A nanobody against a FixH family protein from Cypionkella

Target sequence: MNIKHPARSFVLAQALTLAATFGALAAPEDYTFKIIGSELHQGAGAAITVSPTDLRTNAPASDAVIFTTRLDMAPEGMEGMTTPVEAVASGIPGQYQFKADLAMAGDWRFQIAAKVQGEAETVQGELILGVKP

Starting nanobody sequence: DVQLVESGGGLVQPGGSLRLSCAASESIISLYPMAWYRQGPGEQRELVAVIDTRGSTKYADSVKGRFTISRDNAKNMVYLLMSNLRPEDTAVYYCNRILHKPWGQGTQVTVSS

A model of the two together, with the target as the first chain:
């Protein structure tokens, strides 16, 4: 996953220059979403915590706004098996928590879209959640 | 609120078959995954079968190969065809959207010699 980190600056260094820092805008591929916490079990009100992480710095994006979520069982061949996803406060910068009813064990697909401060384009990610009985 | 009415239960011998029906009061249920649940004596309600909005299905291991869930969106109906019934299938069966409240009255299935 770390191989999709293209150099966006014009480099090098030389200078110094560079660093310029054109304040290069973060691109969507500079981010990944990570699952935080314990394993998930079948049942109502499961807590799902994700952290959008900037691959250039390995730091969580504490300034993200997650505005679209979808949770379904497409990995099990049931793309129409969806469940509502409710955002809840995590209390931890860079961590974003959700509640959802996980009606069946198996693999669930969690699709996420976020706005990150300083990023012109939407940051998107897709996670596979293994849900145990 | 959408009303769900289960029917088709009854007393049947082991090895027998029943077809349960779930009638919804409104067509909006075609937009949701639907499920059959059951609750045996002294037990918690458990998920038996699900059918998603595209017609894909999944079953609890205990009924796989014996039960078939289906839906008819034009008639606002969900069905559960139960075959090769066993005494442990004895329960009140409920139809609902996945993990939604409130529940209907259910329909009693009793499998006994």
């Amino acid at each position: 996953m770390n191989i999709k980190h293209p150099a966006r600056s014009f480099v090098l260094a030389q200078a110094l220059t560079l660093a310029a820092t054109f304040g290069a805008l973060a691109a969507p591929e500079d981010y990944t979403f990570k699952i935080i916490g314990s394993e998930l079990h079948q049942g109502a009100g499961a807590a799902i915590t994700v952290s959008p992480t900037d691959l250039r710095t390995n730091a969580p994006a504490s300034d993200a706004v997650i505005f679209t979520t979808r949770l379904d069982m497409a990995p099990e061949g049931m793309e129409g098996m969806t469940t509502p996803v409710e955002a809840v406060a995590s209390g931890i910068p860079g961590q974003y928590q959700f509640k959802a009813d996980l009606a069946m064990a198996g693999d669930w697909r969690f699709q996420i879209a976020a706005k990150v401060q300083g990023e012109a384009e939407t940051v998107q990610g897709e996670l596979i959640l293994g849900v145990k009985p | 609120d959408v009303q769900l009415v289960e029917s088709g239960g009854g007393l049947v011998q082991p090895g027998g078959s029943l077809r349960l029906s779930c009638a919804a009061s409104e067509s909006i249920i075609s937009l949701y995954p639907m499920a059959w649940y059951r609750q045996g004596p002294g037990e918690q309600r458990e998920l038996v079968a699900v059918i998603d909005t595209r017609g894909s299905t999944k079953y609890a291991d205990s009924v796989k190969g014996r039960f078939t869930i289906s839906r008819d969106n034009a008639k606002n109906m969900v069905y559960l065809l139960m075959s090769n019934l066993r005494p442990e299938d004895t329960a009140v069966y409920y139809c609902n959207r996945i993990l939604h409240k409130p529940w209907g009255q259910g329909t009693q299935v009793t499998v006994s010699s």

Residues are numbered sequentially along each chain, rather than by an antibody scheme. The site is a patch of target loops that includes the stretch E76 to M81, along with D101, A103 and M104. It offers greasy methionines, acidic side chains and two glycines, whose lack of a side chain leaves the backbone accessible.

In the starting design, the nanobody's CDR2 loop lies along the target's E76 to M81. Binder P33 in CDR1 touches target M81, framework L47 touches target M104, and CDR3 reaches target M81, D101 and A103. Nothing here has been tested at the bench: the structures and all changes in binding come from computation. Every replacement is made in the binder, and each trial builds on, and is compared with, the best design so far.

Trial 1. D52->W replaces a CDR2 aspartate that rests against target M78, G80 and M81 and hydrogen bonds to the G80 backbone. Predicted affinity falls sharply. The variant has no reliable modelled position on the target, so its contacts cannot be read. Tryptophan is much larger and cannot accept hydrogen bonds as a carboxylate does, and either difference could matter. D52 stays.

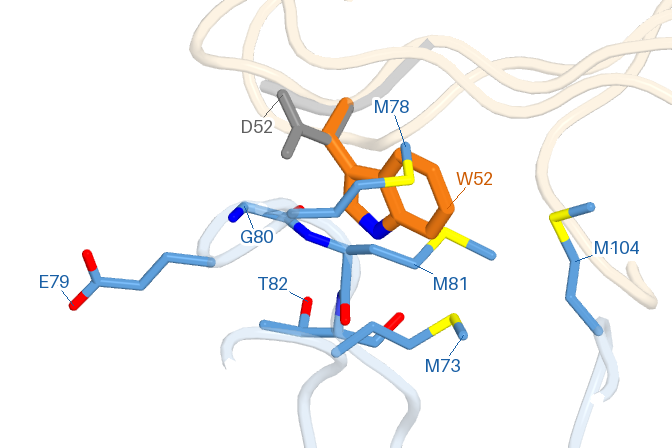
D52->W laid onto the earlier design's pose near target M78, G80 and M81, with the old side chain gray, the new one orange and target residues blue. These views use one predicted model apiece and draw its polar contacts as dashes; some don't hold up in repeat predictions, and the text doesn't count them.

Trial 2. P33->E, R54->L and S56->D are made together. In CDR1, P33 touches target M81. In CDR2, R54 lies against target G80 and forms a salt bridge with E79, while S56 touches M78 and hydrogen bonds to the G77 backbone. The result is a far poorer predicted binder, with no dependable pose, and is dropped. Adding two negative charges and removing a positive one may be unfavorable near the target's E76 and E79, but no single replacement can be blamed.

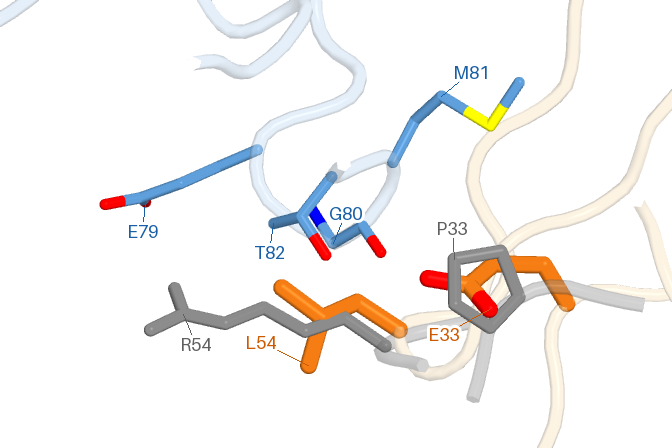
P33->E and R54->L, shown with target E79, G80, M81 and T82.

Trial 3. S56->N changes only the serine that contacts target M78 and the G77 backbone. Predicted affinity increases, and N56 is carried forward. The asparagine still lies against M78, but the hydrogen bond to G77 is absent from this model. Its longer, neutral side chain may fit this edge of the loop well, although the contacts do not explain the gain.

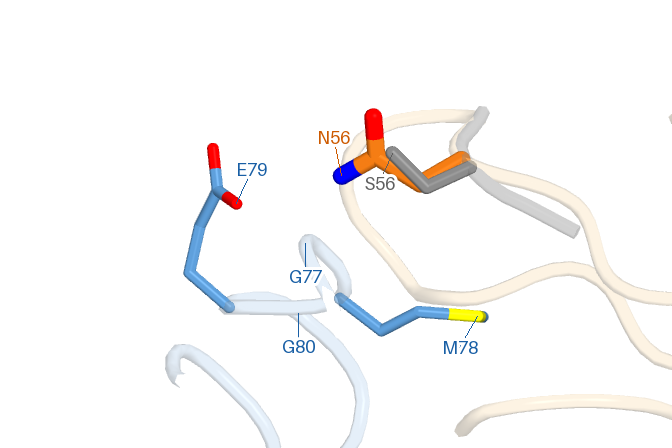
S56->N beside target G77, M78, E79 and G80.

Trial 4. I98->Q replaces a CDR3 isoleucine that sits against target M81 and A103. This is predicted to stabilize the complex, and Q98 is kept. Glutamine preserves both contacts and adds a hydrogen bond to the backbone of target T82, while binder L99 loses its contact with target D101. The likely benefit is that glutamine's methylene groups can pack while its amide reaches a polar partner, which isoleucine has no means to engage.

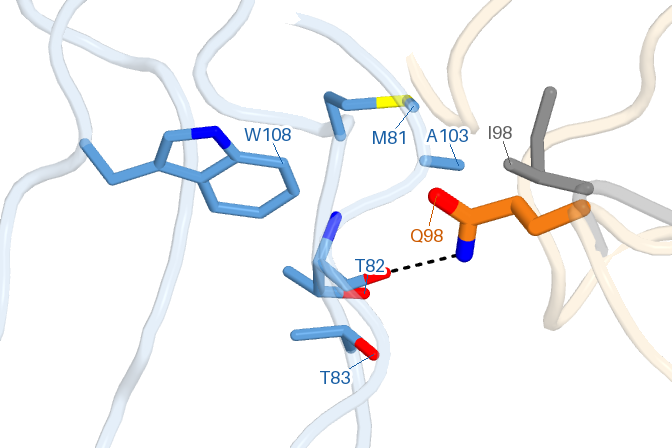
I98->Q with target M81, T82, T83 and A103.

Trial 5. P33->Y puts an aromatic ring in place of the CDR1 proline that touches target M81. Predicted affinity is essentially unchanged, so the best design so far retains its proline. Tyrosine covers more of the target, reaching M81, T82 and A103, but binder Q98 loses its contacts with those same residues, including its hydrogen bond. The two side chains appear to compete for one patch, so that the gains and losses may cancel.

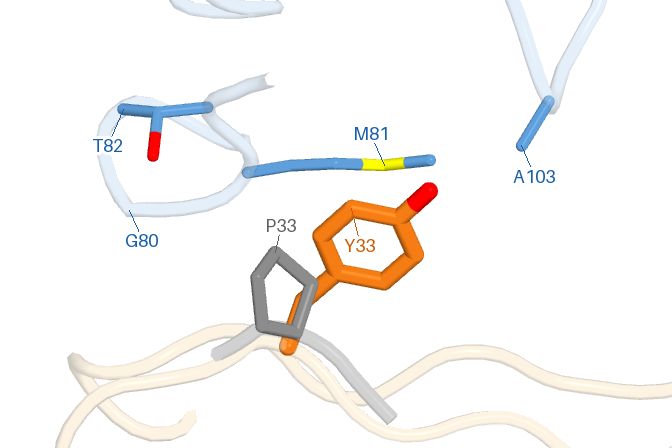
P33->Y with target G80, M81, T82 and A103.

Trial 6. L99->F changes a CDR3 leucine that now lies against target G43, A44 and A103. The replacement is predicted to impair binding and is not kept. Phenylalanine makes all of those contacts and also reaches target D101, so touching more residues is no guarantee of a better fit. A broad, rigid ring may settle poorly against these small residues and the neighboring carboxylate.

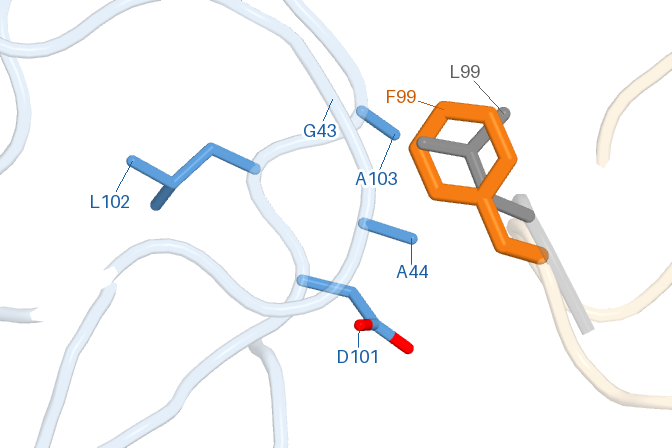
L99->F with target G43, A44, D101 and A103.

Trial 7. P33->Y, R54->N and L99->M are combined. Beforehand, P33 touches target M81, R54 forms a salt bridge with target E79, and L99 meets target G43, A44 and A103. Predicted affinity rises, and all three replacements enter the best design so far. Y33 covers target M81, T82 and A103, while binder Q98 gives up its packing on M81 and A103 but this time keeps its bond to T82. N54 only grazes target E79 and G80, so the salt bridge is dispensable in this setting. M99 reaches the same target residues as phenylalanine did, and its flexible chain may adapt to them more easily. The credit belongs to the combination, since Y33 alone made no clear difference and the other two are not tested separately.

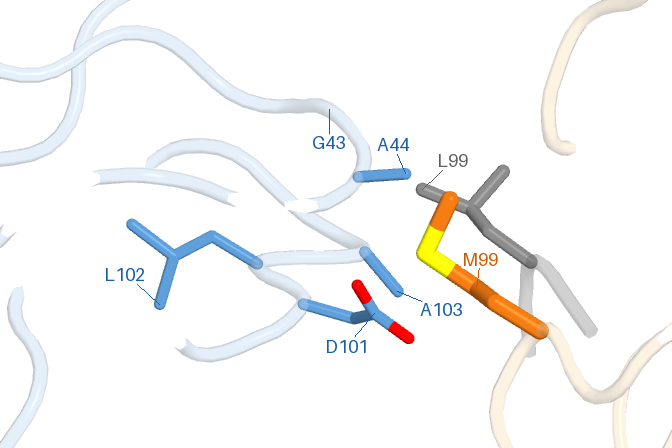
L99->M with target G43, A44, D101 and A103.

Trial 8. D52->V, Q98->Y and M99->D are made together. D52 and Q98 hydrogen bond to the target backbone at G80 and T82, respectively, and M99 lies against target G43, A44, D101 and A103. The set is predicted to destabilize the complex severely and is discarded. No trustworthy pose emerges. Valine cannot make the side-chain hydrogen bonds of aspartate, tyrosine might crowd binder Y33, and D99 would bring a negative charge near target D101. Their separate effects are unknown.

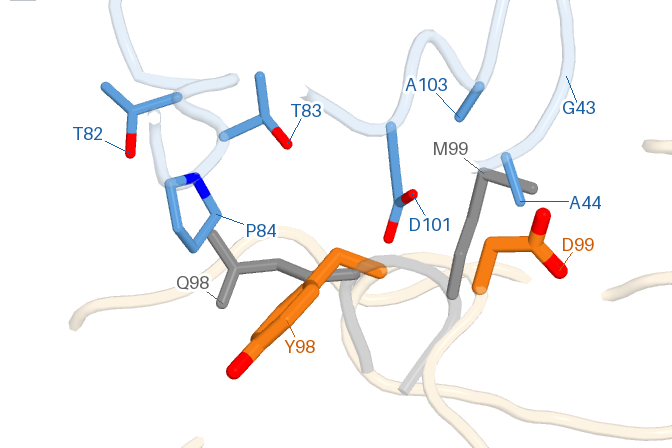
M99->D and Q98->Y laid onto the earlier design's pose, with target G43, A44, T82, D101 and A103.

Trial 9. K58->Y, Q98->I and M99->G alter both CDR2 and CDR3. K58 lies along target E76, M78 and M104 and hydrogen bonds to the E76 backbone, Q98 bonds to target T82, and M99 covers the patch around target A44 and A103. Predicted affinity decreases steeply, and none of the three is retained. The variant cannot be placed with confidence. It gives up a positive charge beside an acidic residue, a hydrogen-bonding amide and a whole packing side chain, and any of these losses could contribute.

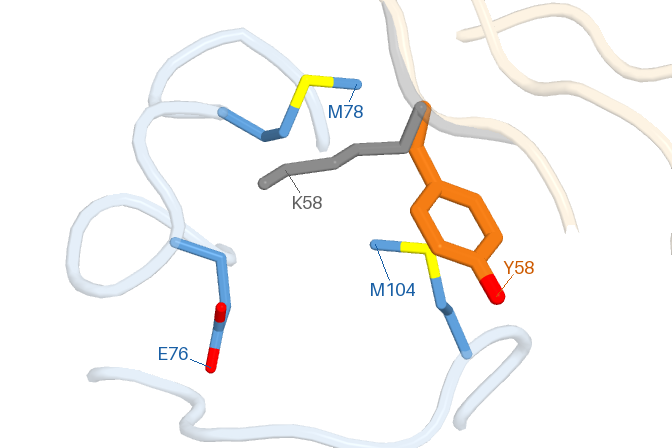
K58->Y laid onto the earlier design's pose beside target E76, M78 and M104.

Trial 10. Q98->S shortens the CDR3 side chain that hydrogen bonds to the backbone of target T82. This variant is a poorer predicted binder, so Q98 remains. Serine loses the bond and only brushes target D101. Together with trial 4, this suggests that the position needs both a polar group and enough length to deliver it to T82.

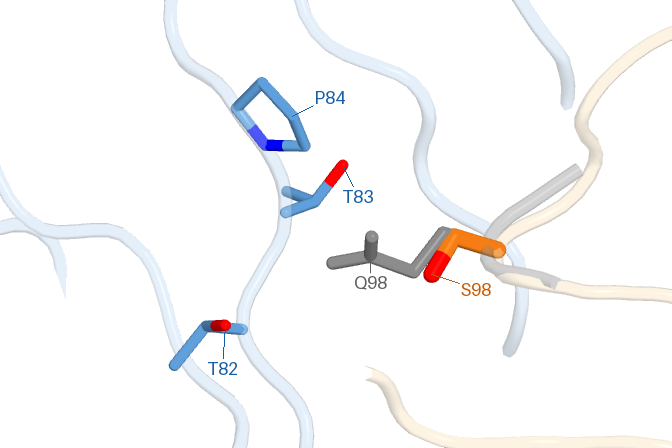
Q98->S with target T82, T83 and P84.

Trial 11. D52->E adds one methylene to the aspartate that sits against target M78, G80 and M81 and bonds to the G80 backbone. Predicted affinity drops a long way, and the replacement is rejected. There is no convincing pose to inspect. Because the charge is preserved, the result suggests that the exact placement of the carboxylate matters.

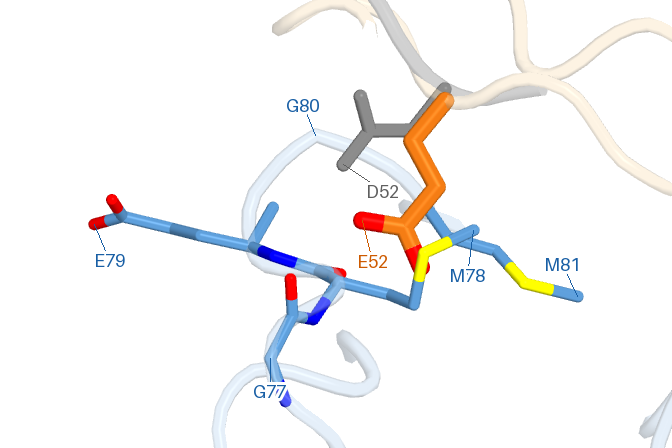
D52->E laid onto the earlier design's pose along target G77 to M81.

Trial 12. D52->L exchanges the same aspartate, which bonds to target G80 between M78 and M81, for a nonpolar residue with similar branching. It is predicted to impair binding greatly, and D52 is again retained. The modelled placement is unreliable. Leucine might seem a natural partner for two methionines, but it would probably leave a polar group of the G80 backbone covered and without a hydrogen bond.

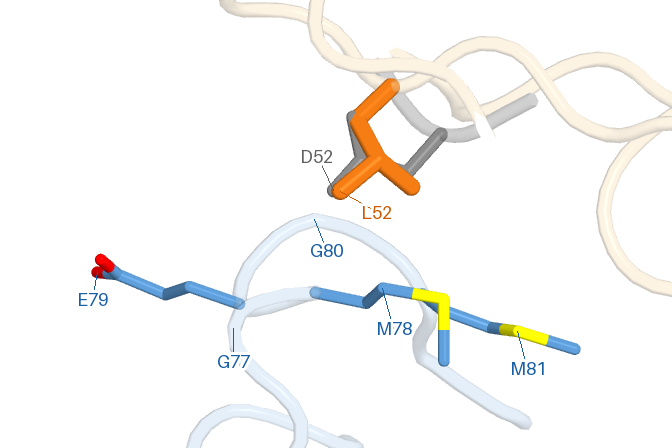
D52->L with target G77, M78, E79, G80 and M81.

Trial 13. V50->F enlarges a CDR2 valine that contacts three target methionines, M78, M81 and M104. The variant is a much poorer predicted binder and is set aside. It yields no credible pose. Phenylalanine is hydrophobic enough for such neighbors, so size is the likelier problem: valine may already fill the available space.

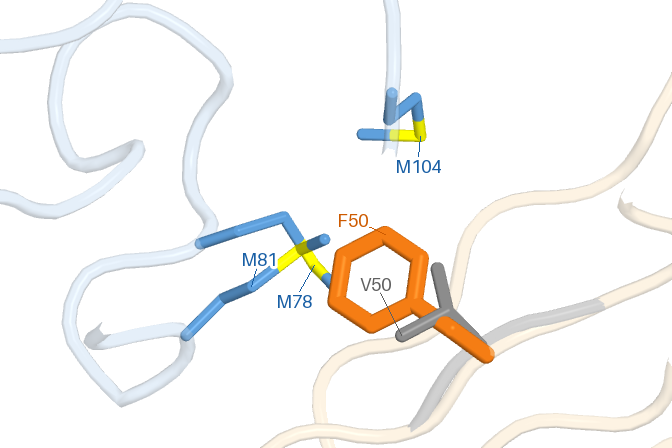
V50->F laid onto the earlier design's pose among target M78, M81 and M104.

Trial 14. T53->N replaces a CDR2 threonine that makes two hydrogen bonds to the backbone of target G80, one through its own backbone and one through its side chain. Predicted affinity falls markedly, so T53 stays. Asparagine scarcely reaches G80, and other contacts shift as well. Binder Q98 loses its bond to target T82, binder K58 trades its backbone bond with target E76 for a salt bridge, and binder N56 gains contact with target M78. Threonine's short reach and hydroxyl probably help hold the two loops in register.

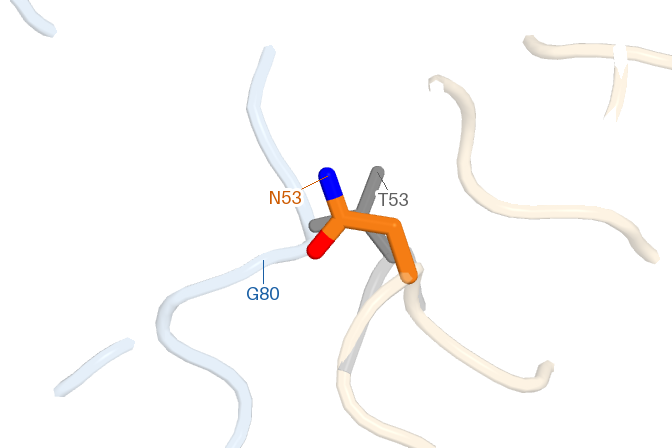
T53->N beside target G80.

Trial 15. T57->V swaps a hydroxyl for a methyl group on a CDR2 residue that makes only glancing contact with target M78. Predicted affinity holds about steady, and the best design so far keeps T57. Valine's contact with M78 is just as faint. The two side chains have nearly the same shape, and the hydroxyl apparently contributes little to the interface.

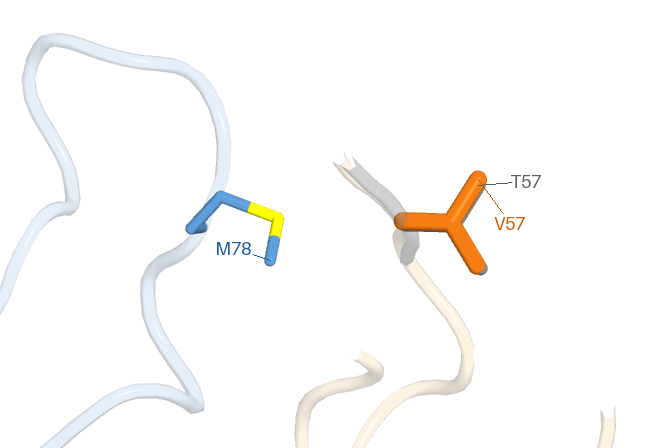
T57->V beside target M78.

Trial 16. T53->E puts a long, acidic side chain in place of the threonine that bonds twice to target G80. This is predicted to destabilize the complex strongly and is not adopted. No well-defined pose is obtained. Like asparagine, glutamate probably cannot reproduce the geometry of the threonine hydroxyl, and its charge may be a further burden near target E79.

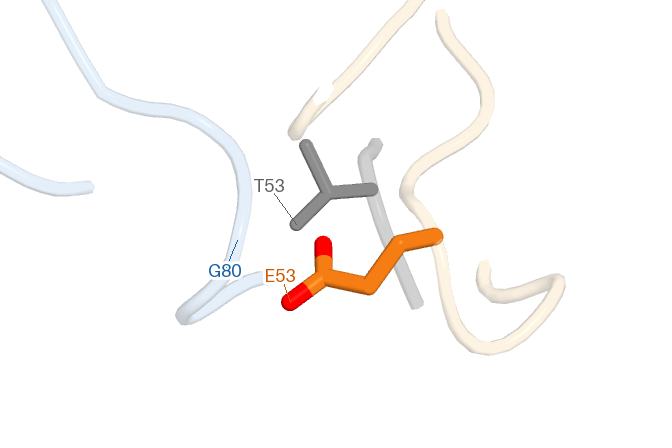
T53->E beside target G80.

Trial 17. D52->T substitutes a small, neutral, polar residue for the aspartate that contacts target M78, G80 and M81. Predicted affinity decreases greatly, leaving the best design so far unchanged. The position of the variant on the target is uncertain. Threonine can form hydrogen bonds, but its shorter, branched side chain is probably a poor substitute for a carboxylate at the G80 backbone.

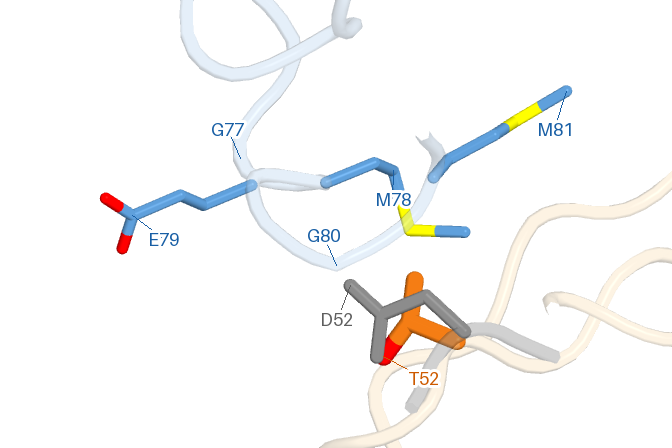
D52->T laid onto the earlier design's pose along target G77 to M81.

Trial 18. D52->N turns the carboxylate that bonds to target G80 into an amide of almost identical size. The outcome is a far poorer predicted binder, again without a reliable pose, and D52 is kept. Asparagine preserves the shape but not the charge, whereas glutamate preserves the charge but not the shape. The position therefore seems to require both, which also fits the results with tryptophan, leucine and threonine.

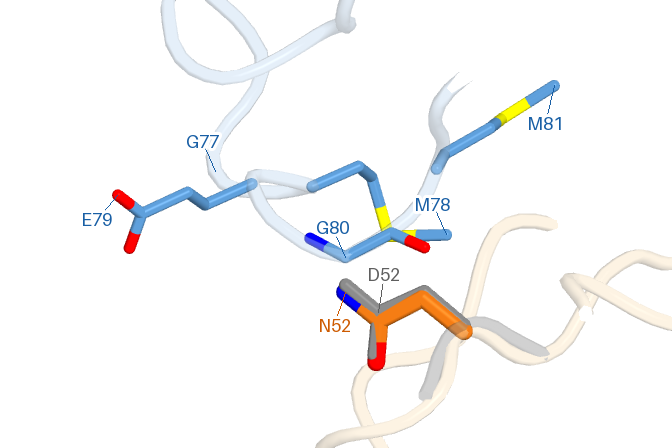
D52->N laid onto the earlier design's pose along target G77 to M81.

The best design overall is the one from trial 7, carrying P33->Y, R54->N, S56->N, I98->Q and L99->M. It is a far better predicted binder than the starting nanobody, and its interface is modelled with confidence. In this final model, binder N56 does hydrogen bond to the backbone of target G77.

Final nanobody sequence: DVQLVESGGGLVQPGGSLRLSCAASESIISLYYMAWYRQGPGEQRELVAVIDTNGNTKYADSVKGRFTISRDNAKNMVYLLMSNLRPEDTAVYYCNRQMHKPWGQGTQVTVSS

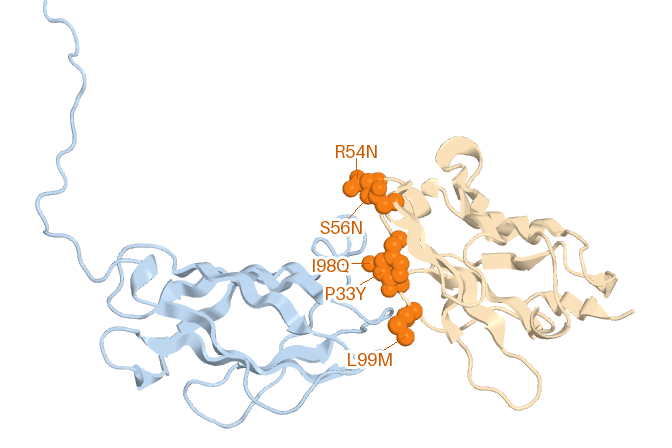
The whole final complex, with the target pale blue, the binder pale orange and the side chains that differ from the start shown as orange spheres.

Against this target, the predictions favor a binder that hydrogen bonds to exposed loop backbone while packing around the methionines. The most exacting positions are binder D52 and T53, which meet target G80 and tolerate none of the substitutes tried. Binder V50 appears to need a compact hydrophobic side chain among target M78, M81 and M104, with framework L47 also touching M104. Neutral amides are favored at binder positions 56 and 98, where asparagine reaches target G77 and the longer glutamine reaches T82.

Binder Y33 over target M81, T82 and A103, and a flexible M99 over target G43, A44, D101 and A103, are favored as a set with N54. Binder K58 is worth keeping beside target E76, although it is only replaced alongside other residues. Position 57 accepts threonine or valine, and the best design does without a salt bridge to target E79. The predictions argue against changing binder positions 52 or 53, placing phenylalanine at 50 or 99, or shortening 98 to serine. More tentatively, they discourage extra negative charge near the target's acidic residues.